A phenylalanine sits near the end of the last strand of OsmC, the osmotically inducible protein C, here from the Bacteroidota/Chlorobiota group. Both its ring and its backbone are within reach of a partner, and our starting design, a 63-residue minibinder, meets them both.

The target sequence: MPKIEIKRLNDNYLMEAKAENGSTVLLDASKAAGGDESGFSPMQLLLAGLGGCTSIDVISILKKQRADIKDMQVTVEGERQKGVVPSLWEKAHVHFKFFGNLENEKAARAIELSMTKYCSATKTLEMSCAITYSFEVIKQSIVL

The starting binder: GEDESRATSVMYYDKDGKLLAAYDLDTKEAYVVSPEELKGLPHYDLLLEMAKKFIEEVKKRYQ

That phenylalanine is F135. The binder lays its first strand alongside it, pairing the backbones of M11, Y13 and K15 with the target's F135, Y133 and I131. A binder helix and the loop before it cover the nearby target residues E90, K91 and A130.

Every structure here is computed, and every change in binding reflects a model's judgment of the interface, not a measurement. Each mutant is made from the best design so far, the incumbent, and compared with it. Mutations are always in the binder.

We begin with S5→D, which leaves predicted affinity about the same. The loop serine only grazes the target's K139 and Q140. Aspartate makes a backbone hydrogen bond to K139, while the binder's H43 loses its bond to the backbone of target C129. With no net gain, the starting design stays.

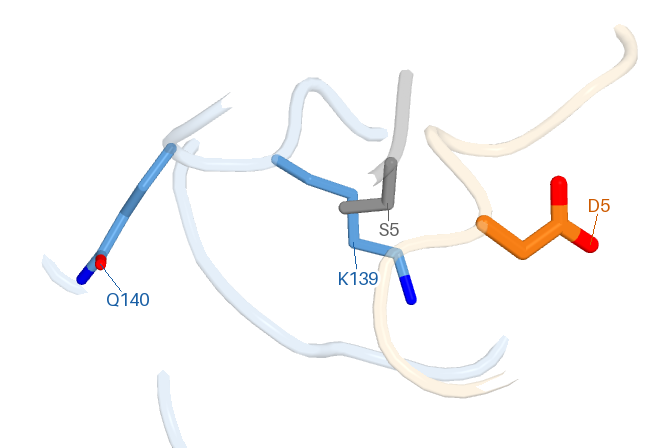
S5→D beside the target's K139 and Q140, with the old side chain gray, the new one orange and target residues blue. The close-ups each come from a single predicted structure, whose polar contacts are dashed; only those that persist from model to model count as bonds in the text.

With D16→Q and L20→Q together, predicted binding is weaker, and the model cannot place the binder with confidence. Loop residue D16 hardly reaches the target's E112 and T116, and L20, on the second strand, merely brushes its T132. Such faint contacts don't explain the loss. Either residue might be supporting the binder's own fold.

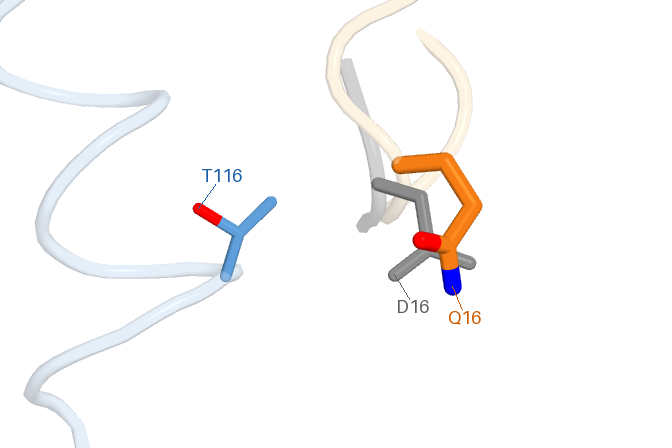
D16→Q near the target's T116.

Y13→F is predicted to be harmless, though no improvement. Phenylalanine lies against the target's Y133 and F135 just as tyrosine does, and keeps the backbone bond to Y133. The hydroxyl appears dispensable, but the incumbent keeps its tyrosine.

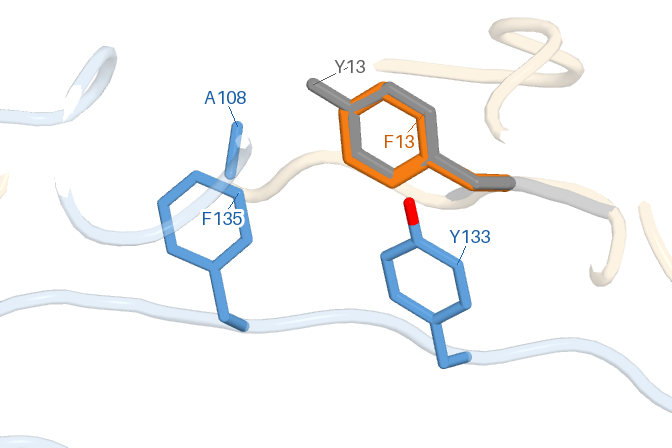
Y13→F with the target's A108, Y133 and F135.

At the same position, Y13→I is predicted to bind more weakly, and no reliable complex emerges. Isoleucine is hydrophobic and well suited to strands, but it is shorter and lacks a flat face. The target's Y133 and F135 seem to need more from their neighbor than greasiness alone.

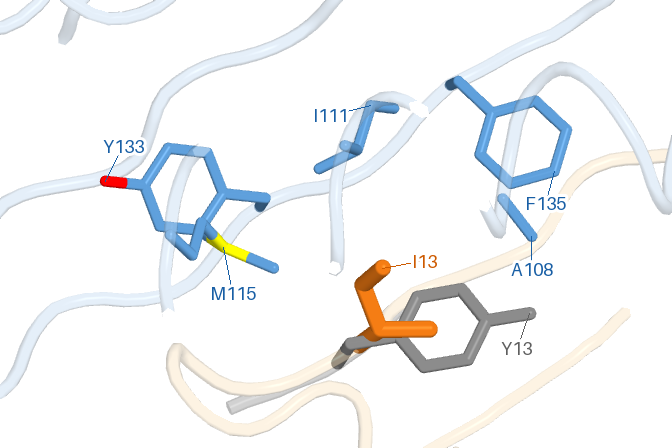
Y13→I among the target's A108, I111, M115, Y133 and F135.

The modelled interface deteriorates with V10→Q plus L20→A, to the point that the binder's position is uncertain. V10, on the first strand, has only glancing contact with the target's H95 and F135, as L20 has with T132. Both mutations give up a branched hydrophobic side chain, which could unsettle the binder's sheet, but the pair doesn't tell us which matters.

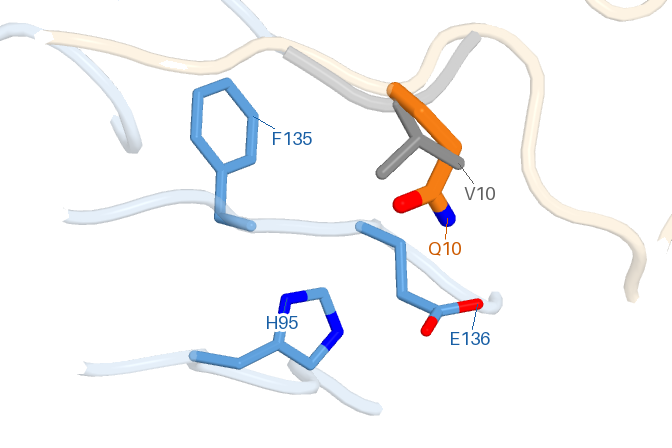
V10→Q near the target's H95, F135 and E136.

For A7→F with K15→L, predicted affinity is lower, and the model settles on no convincing arrangement. A7 is a loop residue at the fringe, near the target's E136 to I138. K15 is far more involved: besides its backbone bond, it rests against the target's T122, E126 and I131 and forms a salt bridge with E126. Leucine cannot make that bridge, a plausible cost, although the new phenylalanine may share the blame.

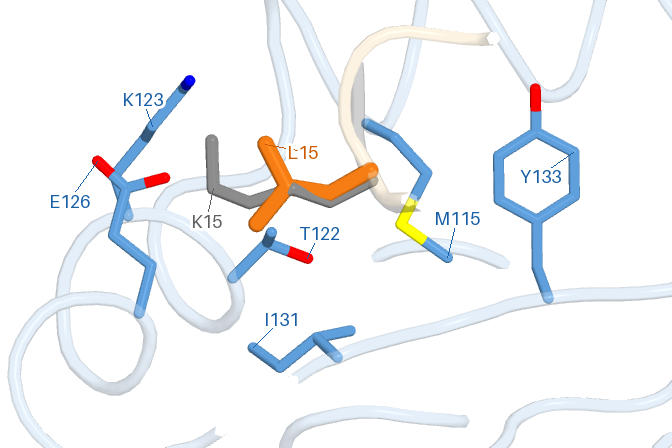
K15→L with the target's T122, K123, E126 and I131.

L46→K, in the binder's helix, is predicted to bind more tightly. Leucine touches the target's E90 and A130, and lysine keeps both while adding K91. A long, flexible side chain with a polar tip may suit this charged patch better than leucine does. No salt bridge to E90 appears, however, so we can't simply credit charge pairing. This mutant becomes the incumbent.

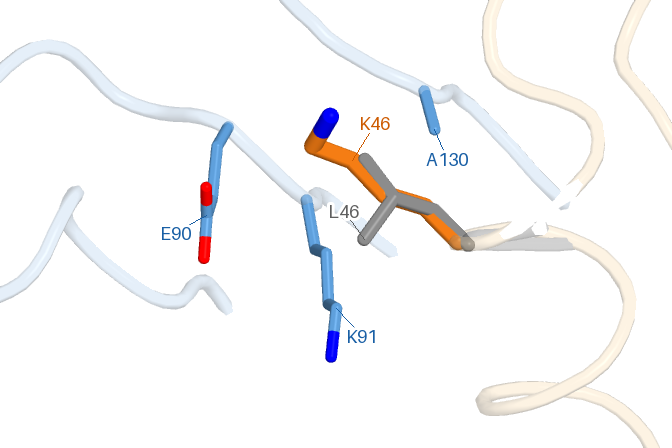
L46→K against the target's E90, K91 and A130.

Predicted binding weakens with K15→M. Methionine keeps the backbone bond to the target's I131 and the contacts with T122 and E126, and it touches K123 without lysine's like-charge repulsion. What it gives up is the salt bridge to E126. Elsewhere, the binder's M11 regains a hold on target F135 that had loosened in the incumbent, while H43 slips off target S128. Taken with the leucine mutant, this suggests that the bridge is worth more than relief from K123. Lysine stays.

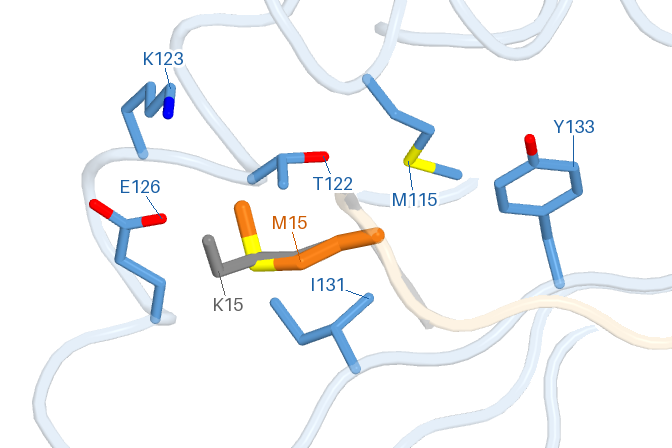
K15→M with the target's T122, K123, E126 and I131.

Combining A7→P with M11→L makes the modelled interface improve. Alanine has no steady partner in the incumbent, whereas proline leans on the target's E136. Leucine turns methionine's loose approach to F135 into a backbone hydrogen bond and close packing. The binder's V10 also reaches target E136, and its Y12 and F54 reach S134, although Y12 loses a hydrogen bond to H93. A stiffer loop and a less flexible side chain may both help seat the strand. Neither can be credited alone, and both are carried forward.

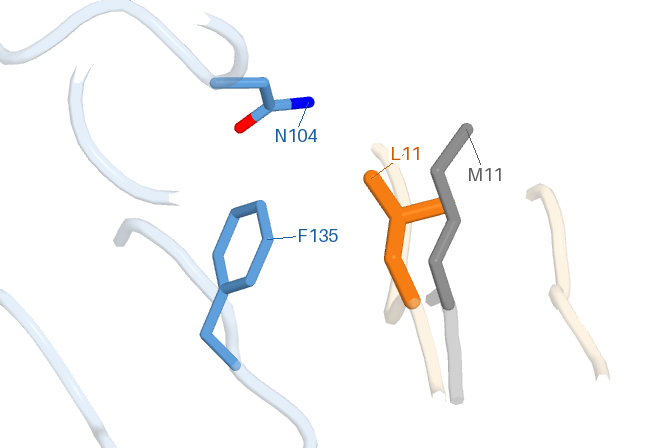
M11→L beside the target's N104 and F135.

E49→R is predicted to be very harmful. The helix glutamate forms a salt bridge with the target's K91, while arginine finds no lasting partner. The binder's H43 also loses its backbone bonds to target E126 and C129 and its contact with S128. Putting a positive charge opposite K91 probably disturbs this whole end of the interface.

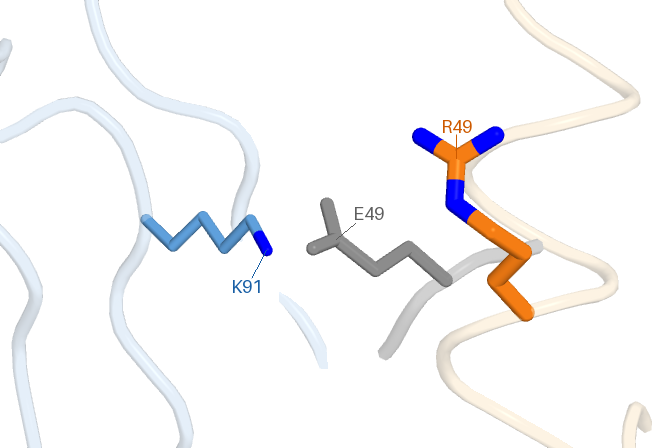
E49→R facing the target's K91.

With Y12→M, predicted affinity is higher. Tyrosine lies across the target's H93, T132 and S134 and hydrogen-bonds to T132. Methionine covers the same residues without that bond, so the contacts alone don't account for the gain. Perhaps a slimmer, more flexible side chain fits this surface more easily. The new incumbent carries M12.

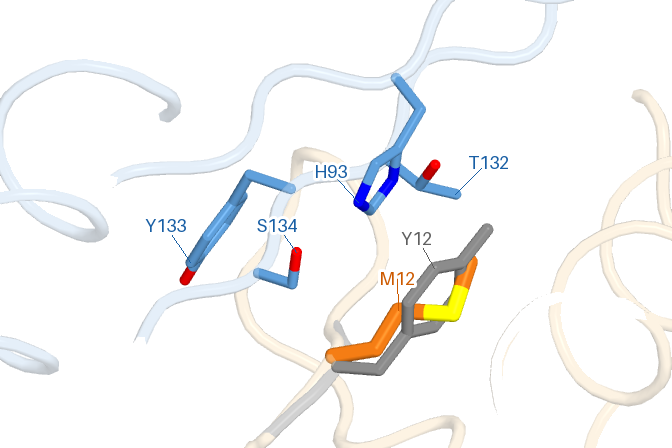
Y12→M over the target's H93, T132 and S134.

The pair M12→I and E49→D is predicted to bind more weakly. Isoleucine still touches the target's H93 and T132 but no longer S134, while aspartate preserves the salt bridge to K91. The binder's L47 gains contact with target A130, but P7 and V10 come away from E136, and S9 loses a hydrogen bond to N104. Most of the losses lie along the strand and its loop, which points toward isoleucine without clearing the shorter acid.

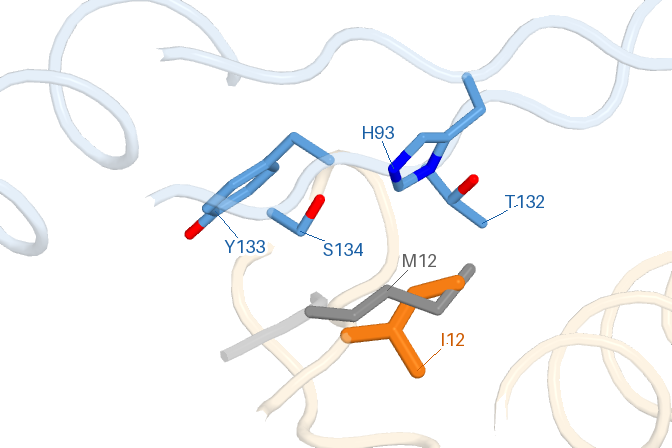
M12→I over the target's H93, T132 and S134.

D14→F makes predicted binding much weaker, leaving no trustworthy model of the complex. The aspartate only skims the target's I131, T132 and Y133, so lost contacts are a poor explanation. It does sit between Y13 and K15, which both bond to the target's backbone. A bulky ring here may obstruct that pairing or disrupt the turn that follows.

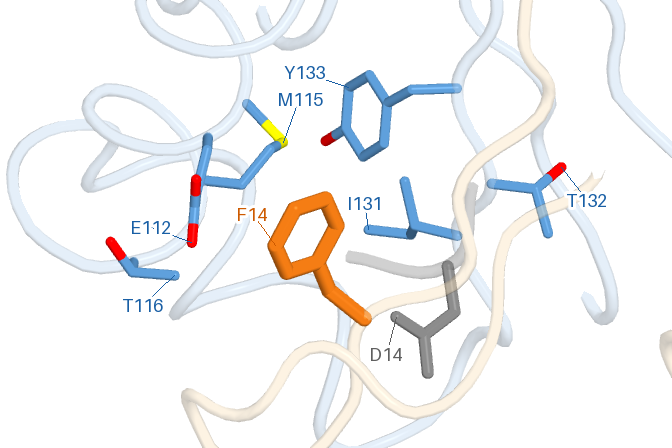
D14→F near the target's I131, T132 and Y133.

When D16→H is joined by K46→R, predicted affinity falls. Histidine stays as remote from the target's E112 and T116 as aspartate. Arginine keeps lysine's contacts and adds hydrogen bonds to the backbone of target E90 and S128, and the binder's Y13 reaches A108, but H43 loses its bond to C129. The extra bonds bring no net benefit, and we can't assign the loss to either mutation.

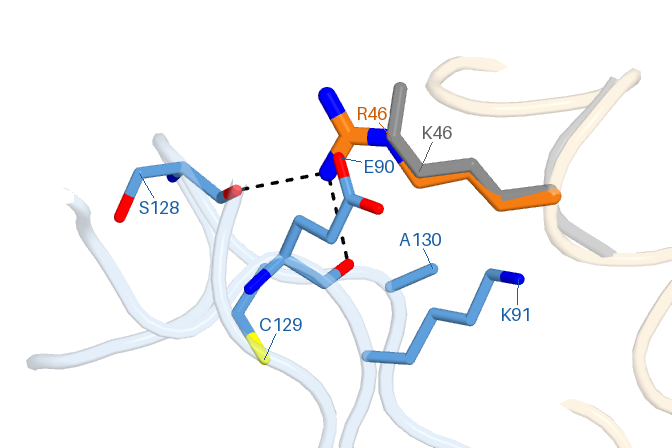
K46→R with the target's E90, K91, S128 and A130.

The modelled interface deteriorates sharply with L20→Y and K46→H. Tyrosine loses even leucine's faint touch on the target's T132. Histidine hydrogen-bonds to target E90 and still touches K91, but leaves A130, which the binder's L47 now contacts. M12 also comes off target S134. These shifts seem small for so large a drop. Every mutant that replaces L20 has fared worse, though always with a second mutation present.

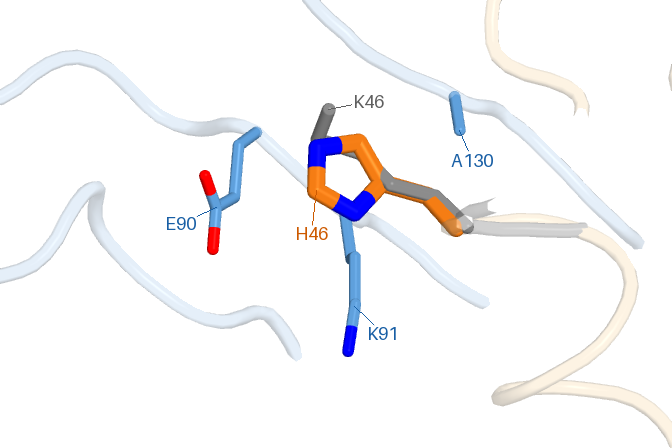
K46→H with the target's E90, K91 and A130.

L11→I together with K46→F leaves predicted binding essentially unchanged. Isoleucine keeps the backbone bond and packing at the target's F135, and phenylalanine covers E90, K91 and A130 as lysine does. The binder's Y13 gains contact with target A108. Unless the two effects cancel, position 46 can do without a positive charge. The incumbent holds on to L11 and K46.

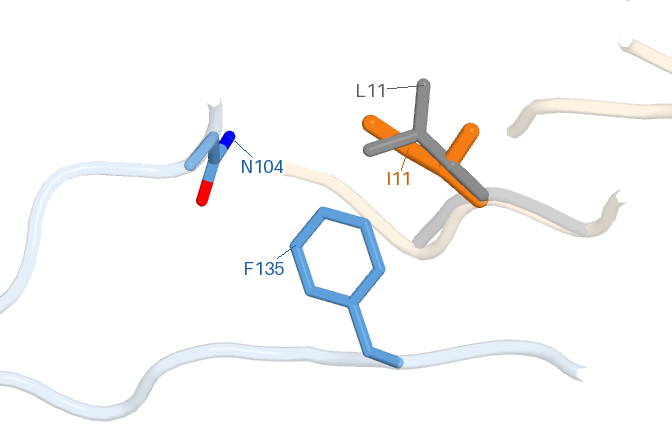
L11→I beside the target's N104 and F135.

S5→Y is predicted to be neutral. Serine hovers near the target's I138, K139 and S141, and the much larger tyrosine only brushes I138. As with aspartate, changing this peripheral residue does little, so serine remains.

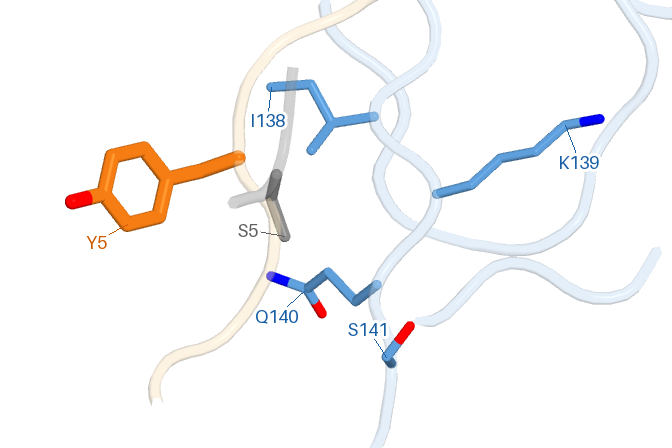
S5→Y near the target's I138, K139 and S141.

With Y13→Q, predicted affinity is far lower. Glutamine maintains the backbone bond to the target's Y133 but loses the side-chain packing on both Y133 and F135. The binder's K15 also loses its packing with target I131, and a new contact between M50 and target A130 doesn't compensate. Alongside the phenylalanine and isoleucine mutants, this argues that the aromatic ring is what counts at position 13.

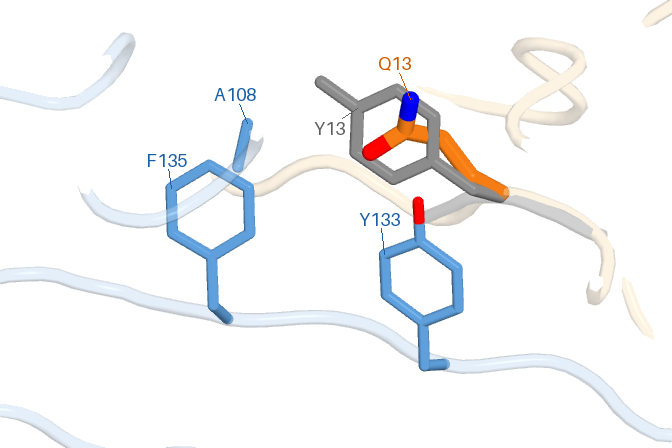
Y13→Q with the target's A108, Y133 and F135.

P7→F is predicted to be harmful. Phenylalanine touches the target's E136 just as proline does, but the binder's Y62 loses its packing there, and the hydrogen bonds from S9 to target N104 and from H43 to C129 disappear. Proline may hold the loop in a useful shape, or the larger ring may crowd its neighbors. Proline is retained.

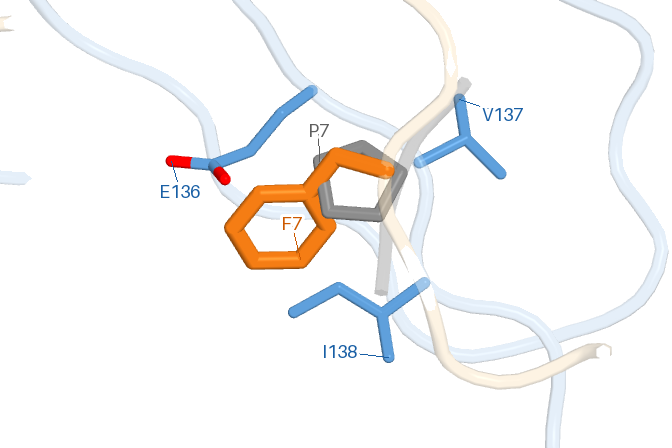
P7→F beside the target's E136, V137 and I138.

The best design overall is the incumbent carrying A7→P, M11→L, Y12→M and L46→K. Its predicted binding is far stronger than the starting design's, and its interface is modelled with confidence.

Its sequence: GEDESRPTSVLMYDKDGKLLAAYDLDTKEAYVVSPEELKGLPHYDKLLEMAKKFIEEVKKRYQ

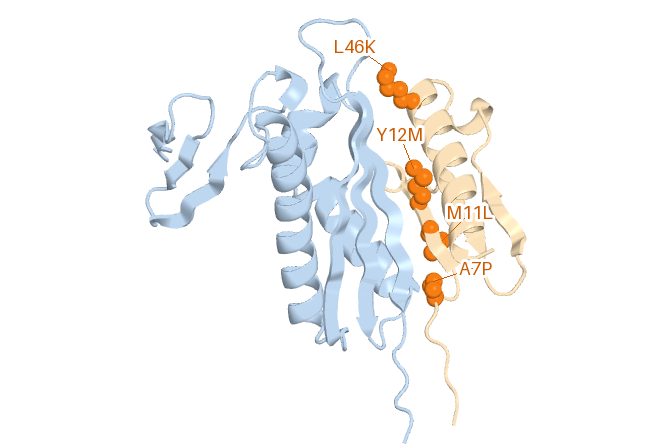
The whole final complex, with the target pale blue, the binder pale orange and the side chains that differ from the start as orange spheres.

What the predictions favor against OsmC is a binder strand paired with the target's I131, Y133 and F135, through binder positions 15, 13 and 11. Position 13 wants an aromatic ring, either tyrosine or phenylalanine, against Y133 and F135. Position 11 does well with leucine and appears to accept isoleucine. On the strand's other face, methionine at 12 is preferred to tyrosine over the target's H93, T132 and S134. Proline at 7, which arrived together with L11, suits the approach to target E136, where the binder's V10, R61 and Y62 also gather.

Away from the aromatic center, the predictions favor a lysine at 15 for the target's E126 and an acid at 49 for its K91. The binder's H43 bonds to the backbone of target E126 and C129, and several weaker mutants lose part of that grip. At 46, lysine beats leucine across the target's E90, K91 and A130, though its charge may not be essential. Position 5 tolerates both substitutions tried.

The changes to avoid are removing the ring at 13 or the charge at 15, reversing the charge at 49, and putting phenylalanine at 7 or 14. D16 and L20 also deserve caution, although they were only changed in pairs. In these models, a residue that hardly touches the target is not necessarily free to change, and an extra hydrogen bond is no promise of a better interface.